The target is a phosphatase from Corynebacterium. Its site spans helices, loops and a short stretch of strand, mixing small nonpolar residues with aspartates.

Target sequence: MAKIGGMPNVVFSLYGVLLEGPGPEDRQRIEAAAGVEDPEAFWRVYSQLRPEYEAGLISDKQWWQKVANRAGLVEFSIAEAVAADFGARLDANEDMVAYAEQLIDEGHQVGVLANLPVGLARLVRAKHTWLGDLAAVAMSCDIGVAKPDPRAYAVAVDALGATVKDTLYFDANPSWVAGAREVGLRSYLISGVPSVKQVLATEPRKAPRNKRG

Starting binder: GDYIRLKAVIKPDDDDDPIEVIVVFSNKPKILKKARKNHNKNTKRRLKEFLKEKGYKGKYTLKITEEEI

Computed backbone of the complex, before any changes:
Amino acid sequence: MAKIGGMPNVVFSLYGVLLEGPGPEDRQRIEAAAGVEDPEAFWRVYSQLRPEYEAGLISDKQWWQKVANRAGLVEFSIAEAVAADFGARLDANEDMVAYAEQLIDEGHQVGVLANLPVGLARLVRAKHTWLGDLAAVAMSCDIGVAKPDPRAYAVAVDALGATVKDTLYFDANPSWVAGAREVGLRSYLISGVPSVKQVLATEPRKAPRNKRG
Amino acid sequence: GDYIRLKAVIKPDDDDDPIEVIVVFSNKPKILKKARKNHNKNTKRRLKEFLKEKGYKGKYTLKITEEEI
């Protein structure tokens, strides 16, 4: 593995990796807050319209108005829907966070590339102070582009002062893993700490330059 | 706050669309020191790519700012 130099940079996604996404009860609370009668249609619209919102291009109100119009939602409190949606997205995956901190202690540069809207990003930073230990935290709402846009991956790699060749990317979303691979990132679908350990076991550790000269 | 937004704006004189490079980092000294160095390097590279790819020969301004968030 001479091409990587021994200790790769590591970029993690948030949801499904360092943070938990909405579970069944969380999704039911969101549906209740938004007055959803057809969950399948609602979640399709939700997903289709989410990228613009997560890129920071429209406000909470603007996004929920678009969702309501497209999904046929009639009467609901946008504030309550925002609270339910954000509340579903604040819990850390403690094992993964501990492992990310272990990688930092071992000398890896560790960063995040995440899709989330401005209001949620603020709550996540406030709640999860371990984000401040990372070498870079690239959030779609800050950078103005969202995965799988190639520019999102480029910003994350650039923020670490790294190259795609020296960087491993882990995401729980297959489409976003595919997007990372399209820009040359060595990218893996994660299923918890063991899957990351397995990938890192095949990567050489970065050695001091003097030992090789 | 605990984070710093680093923003570079490249504004071509003959083009209405500025180029923005915006990143956010922890305000911890070691992280921020490296972040500033990387941000300057990345901004220069982005500018060189714009000039080469677009063939831009006009004047431009570059402004770099920092904001706590």

All structures and outcomes here are computed, not measured. Residues numbered up to 69 belong to the binder, and those above 100 to the target. Each round alters the template, the best design so far.

## Round 1

Q: Judge the variant with strand swaps R5E and F25L: does predicted binding drop?

A: Yes, steeply, so the template stays. Arg5 grazes Asp142 and Phe25 rests on Ala136 and Ala159, but the variant cannot be placed reliably. Charge repulsion or lost packing could be responsible.

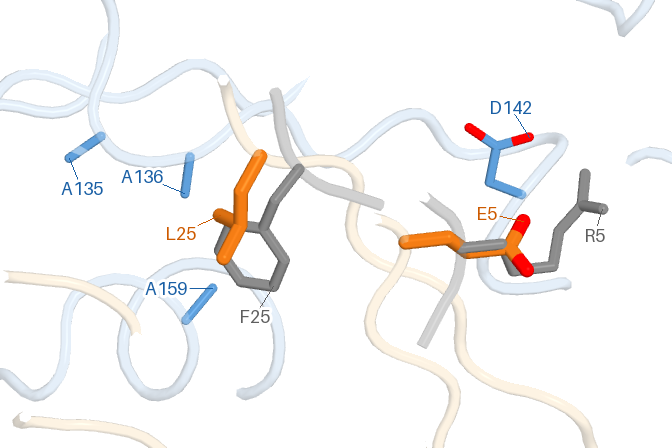
R5E and F25L (old side chains gray, new orange) with target Ala135, Ala136, Asp142 and Ala159 (blue). In every panel, a dashed line is a polar contact in that particular model; a bond that most other predictions lack is treated as absent in the text.

## Round 2

Q: How would S26F, on strand 2, change predicted engagement?

A: It weakens it greatly and is dropped. Ser26 sits against Gly132 and hydrogen-bonds to its backbone. Phenylalanine, which yields no dependable pose, lacks the hydroxyl and is probably too bulky.

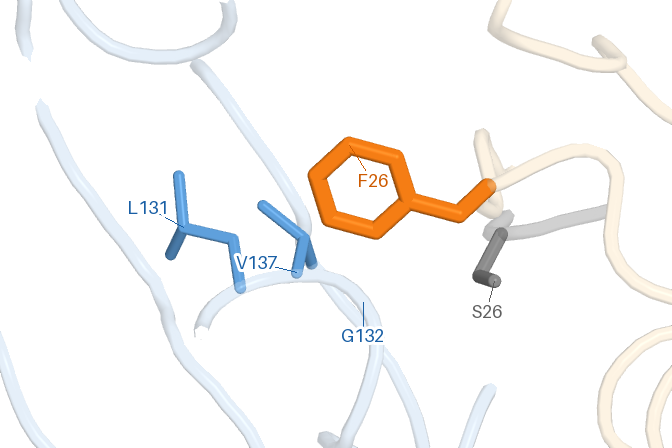
S26F with target Leu131, Gly132 and Val137.

## Round 3

Q: Does the loop swap K28R leave the target bound more firmly in the model?

A: No, about as firmly, so Lys28 stays. Both side chains touch Gly132 and form a salt bridge with Asp133. Arginine adds a hydrogen bond to the Gly132 backbone, while Lys34 loses one to Gln109, perhaps an even trade.

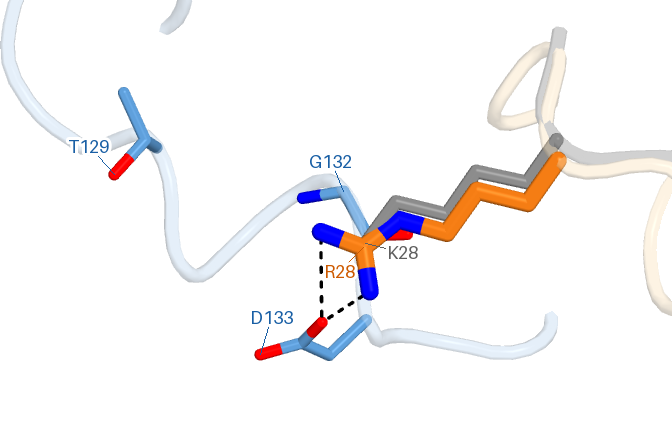
K28R with target Thr129, Gly132 and Asp133.

## Round 4

Q: Judge F25L with T65E: does predicted binding drop?

A: Yes, sharply, and neither is kept. No reliable complex emerges. Thr65, on strand 3, has no lasting target contact, so suspicion falls on the loss of Phe25's packing, though F25L is not tested alone.

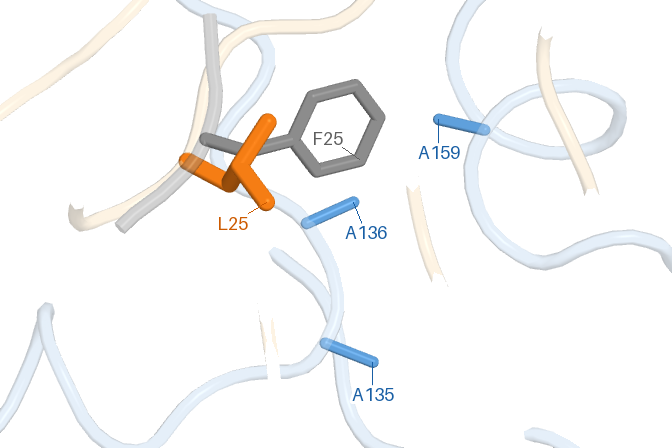
F25L with target Ala135, Ala136 and Ala159.

## Round 5

Q: How would I22L, on strand 2, change predicted engagement?

A: It strengthens it, giving a new template. Ile22 only brushes Asp142 and Ile143, whereas leucine, branching farther from the backbone, settles against Asp142. Val24 loses that contact, but Ile31 reaches Ala135, Arg46 pairs with Asp158, and Arg5 nears the like-charged Arg125. The gain may reflect this wider adjustment.

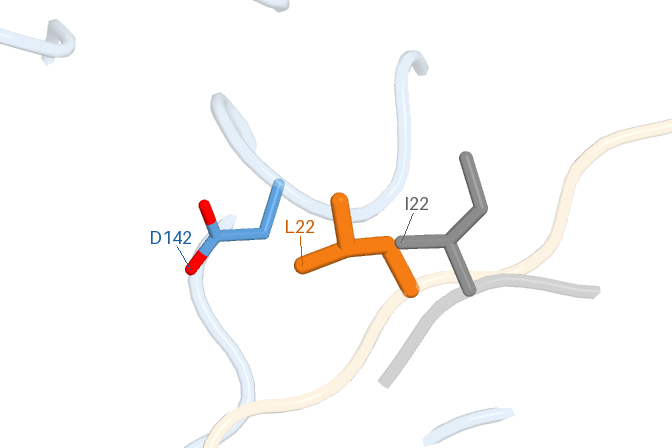
I22L with target Asp142.

## Round 6

Q: Do V23F and F25M, both on strand 2, leave the target bound more firmly in the model?

A: Yes, more firmly, and both carry forward. Val23 touches Ala138; the larger Phe23 lies against Asp158 and Ala159. Met25 gives up Phe25's packing and only skims Ala135 and Val137. Meanwhile Leu22 moves from Asp142 to Ile143, Ile31 leaves Ala135, and Arg5 withdraws from Arg125. One ring seems to replace another on Ala159, but neither swap can take sole credit.

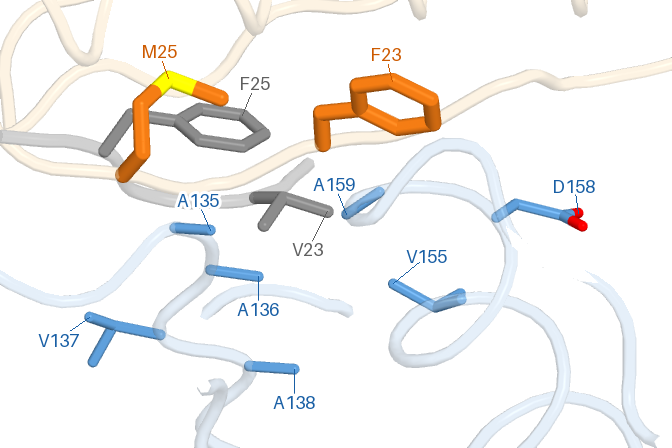
V23F and F25M with target Ala135, Ala136, Val137, Ala138, Asp158 and Ala159.

## Round 7

Q: Judge L22I, which restores the original residue: does predicted binding drop?

A: No, it climbs, and this becomes the template. Either side chain rests on Ile143, but Asn38 now hydrogen-bonds to the Ala159 backbone. The preference at position 22 has reversed, apparently because its neighbours have changed.

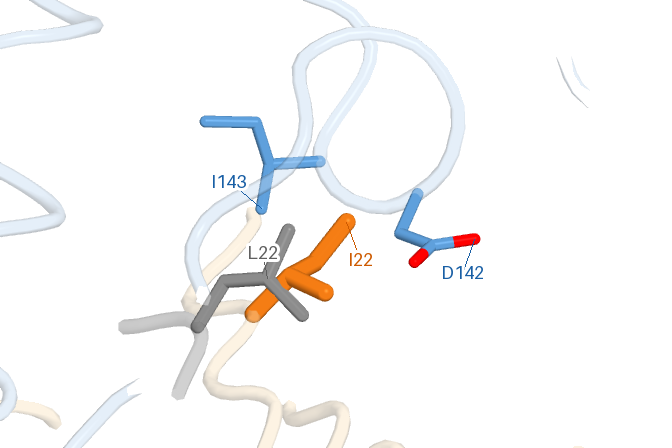
L22I with target Asp142 and Ile143.

## Round 8

Q: How would Y3M, on strand 1, change predicted engagement?

A: It weakens it, so Tyr3 stays. Tyrosine lies against Arg125, Leu131 and Gly132, hydrogen-bonding to the glycine's backbone. Methionine keeps Arg125 and Leu131 and adds Val137, but loses Gly132. Extra nonpolar contact seemingly cannot replace that polar anchor.

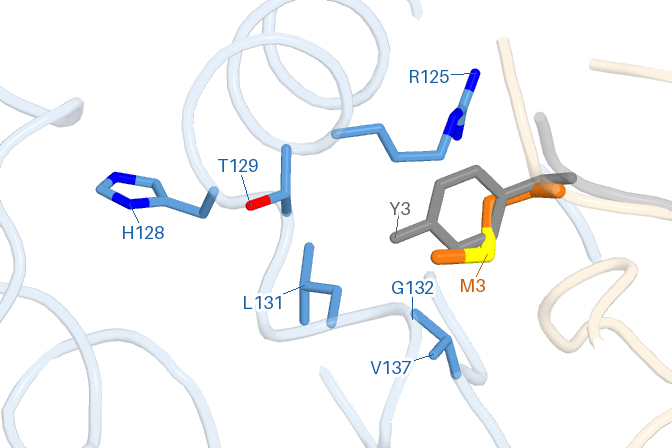
Y3M with target Arg125, Leu131, Gly132 and Val137.

## Round 9

Q: Does F23Y leave the target bound more firmly in the model?

A: No, less firmly, and Phe23 remains. Tyrosine keeps the packing on Asp158 and Ala159 and adds a hydrogen bond to the Asp158 backbone, but Asn38 loses its bond to Ala159. Accommodating the hydroxyl may cost more than it returns.

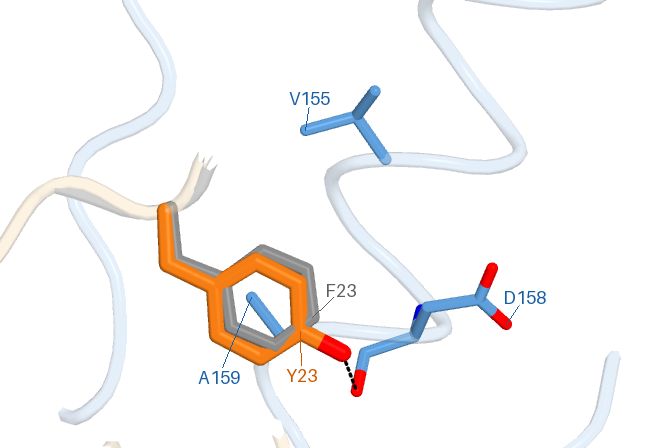
F23Y with target Val155, Asp158 and Ala159.

## Round 10

Q: Judge F23L with the helix swap N42F: does predicted binding drop?

A: Yes, heavily, and both are discarded. Phe23 and Asn42 each touch Asp158, and the variant has no trustworthy placement. Losing one ring could hurt, as could pushing another against the aspartate.

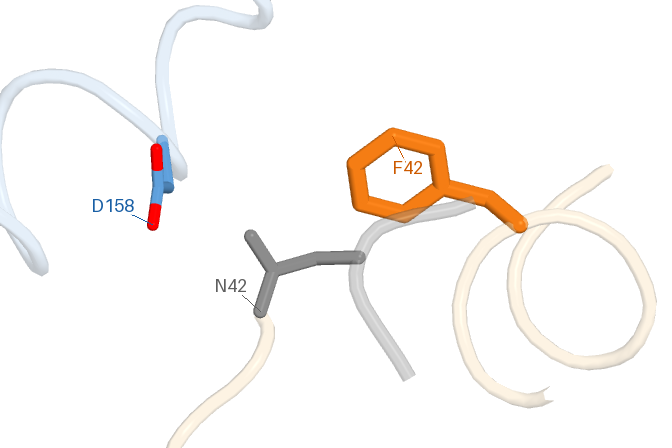
N42F, laid onto the earlier design's pose, with target Asp158.

## Round 11

Q: How would V24M, on strand 2, change predicted engagement?

A: It weakens it severely, so Val24 stays. Valine packs against Val137, and their backbones hydrogen-bond like paired strands. With methionine the pose becomes uncertain; a longer side chain, less inclined to form strands, may disrupt that pairing.

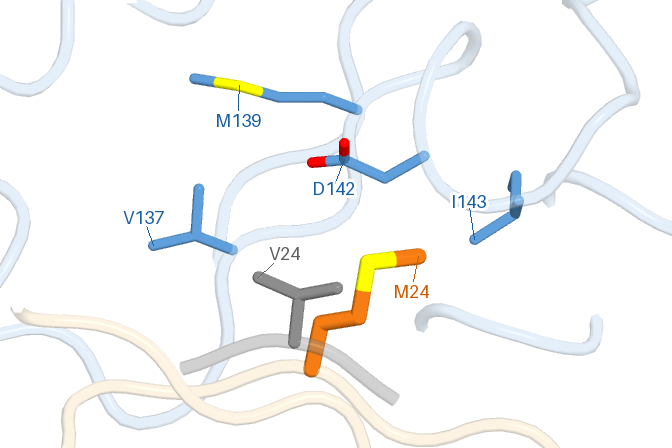
V24M with target Val137, Met139, Asp142 and Ile143.

## Round 12

Q: Does I22W leave the target bound more firmly in the model?

A: No, far less firmly, and it is set aside. Ile22 makes a nonpolar contact with Ile143, while tryptophan gives no convincing complex. A spot that accepts isoleucine or leucine probably lacks room for a double ring.

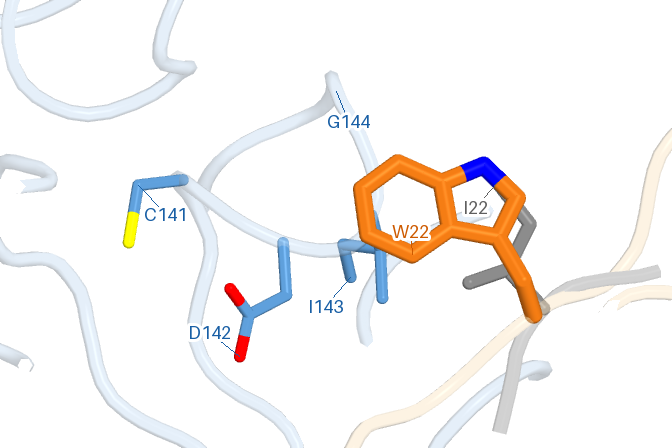
I22W with target Cys141, Asp142, Ile143 and Gly144.

## Round 13

Q: Judge R5E on its own: does predicted binding drop?

A: Yes, steeply, so Arg5 stays. In this template it forms a salt bridge with Asp142, which glutamate scarcely reaches. Turning attraction into repulsion likely explains the loss, and may have contributed in round 1.

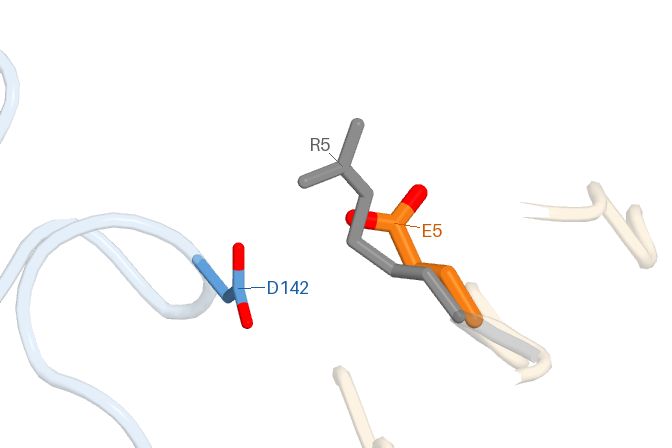
R5E with target Asp142.

## Round 14

Q: How would the helix swap I31F change predicted engagement?

A: It weakens it greatly and is dropped. Ile31 touches Asp133; phenylalanine also reaches Leu134 and Ala135. Lys28 trades packing on Gly132 for a hydrogen bond to its backbone, and Asn38 leaves Gly161. The ring may nudge the helix aside, though these contacts hardly explain so large a loss.

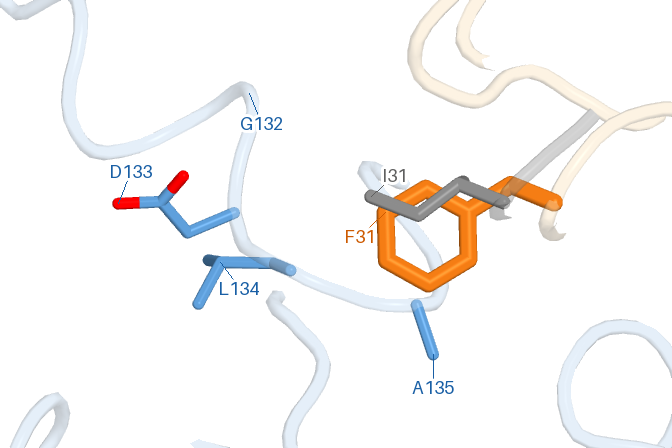
I31F with target Gly132, Asp133, Leu134 and Ala135.

## Round 15

Q: Does M25K leave the target bound more firmly in the model?

A: No, much less firmly, so Met25 remains. Methionine only grazes Ala135, yet lysine leaves the binder without a reliable position. That light contact explains little; a charge may be costly in these nonpolar surroundings.

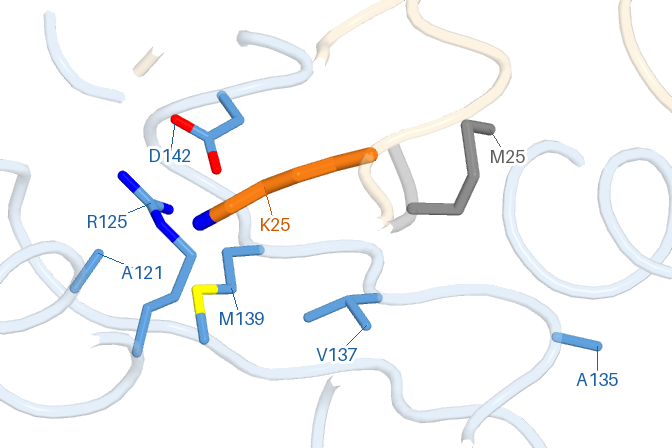
M25K, laid onto the earlier design's pose, with target Arg125, Ala135, Val137 and Met139.

## Round 16

Q: Judge F23D: does predicted binding drop?

A: Yes, sharply, and Phe23 stays. No dependable pose emerges. Aspartate removes the ring covering Asp158 and Ala159 and would put negative charge beside Asp158, both plausible penalties.

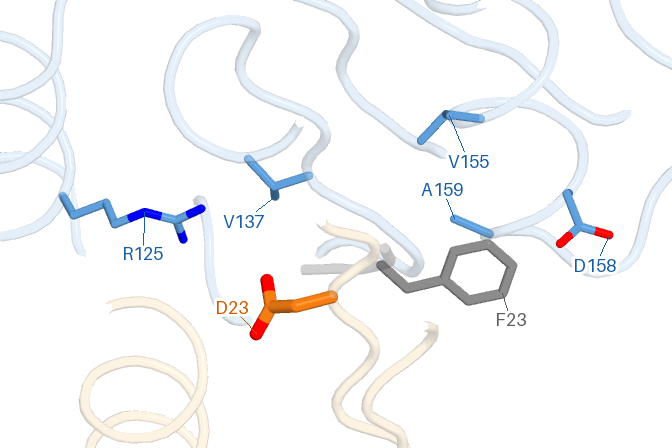
F23D with target Val155, Asp158 and Ala159.

## What this target wants

The best design comes from round 7. It differs from the start only by V23F and F25M, and is predicted to bind far better, with a confidently modelled interface.

Final binder: GDYIRLKAVIKPDDDDDPIEVIFVMSNKPKILKKARKNHNKNTKRRLKEFLKEKGYKGKYTLKITEEEI

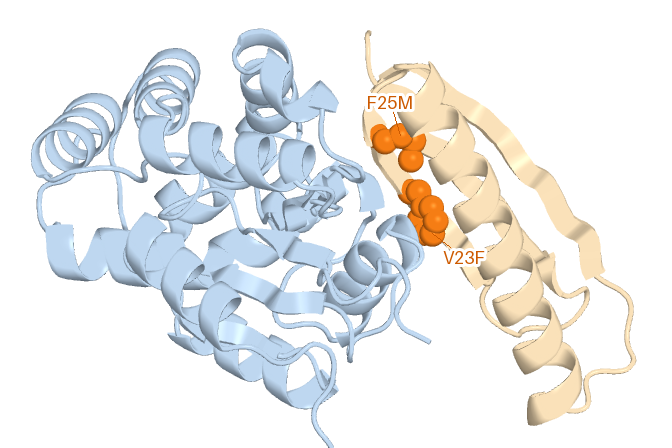
The final complex, target pale blue and binder pale orange, with side chains that differ from the start as orange spheres.

The predictions favor a closely fitted nonpolar strand: Ile22 on Ile143, Phe23 on Asp158 and Ala159, and Val24 paired with Val137, alongside an uncharged Met25. Tyr3 and the small Ser26 supply hydrogen bonds to the Gly132 backbone, and Ile31 rests on Asp133.

They also favor positive charge facing the aspartates: Arg5 at Asp142, and lysine or arginine at position 28 beside Asp133. Arg45 pairs with Asp158 and Lys34, Asn38, Asn42 and Ile69 add contacts, though none is tested alone.

The models argue against extra bulk at positions 22, 24, 26 and 31, negative charge at 5 or 23, a hydroxyl on the ring at 23, and lysine at 25. Added contacts alone do not ensure better predicted binding; each side chain has to suit its neighbours.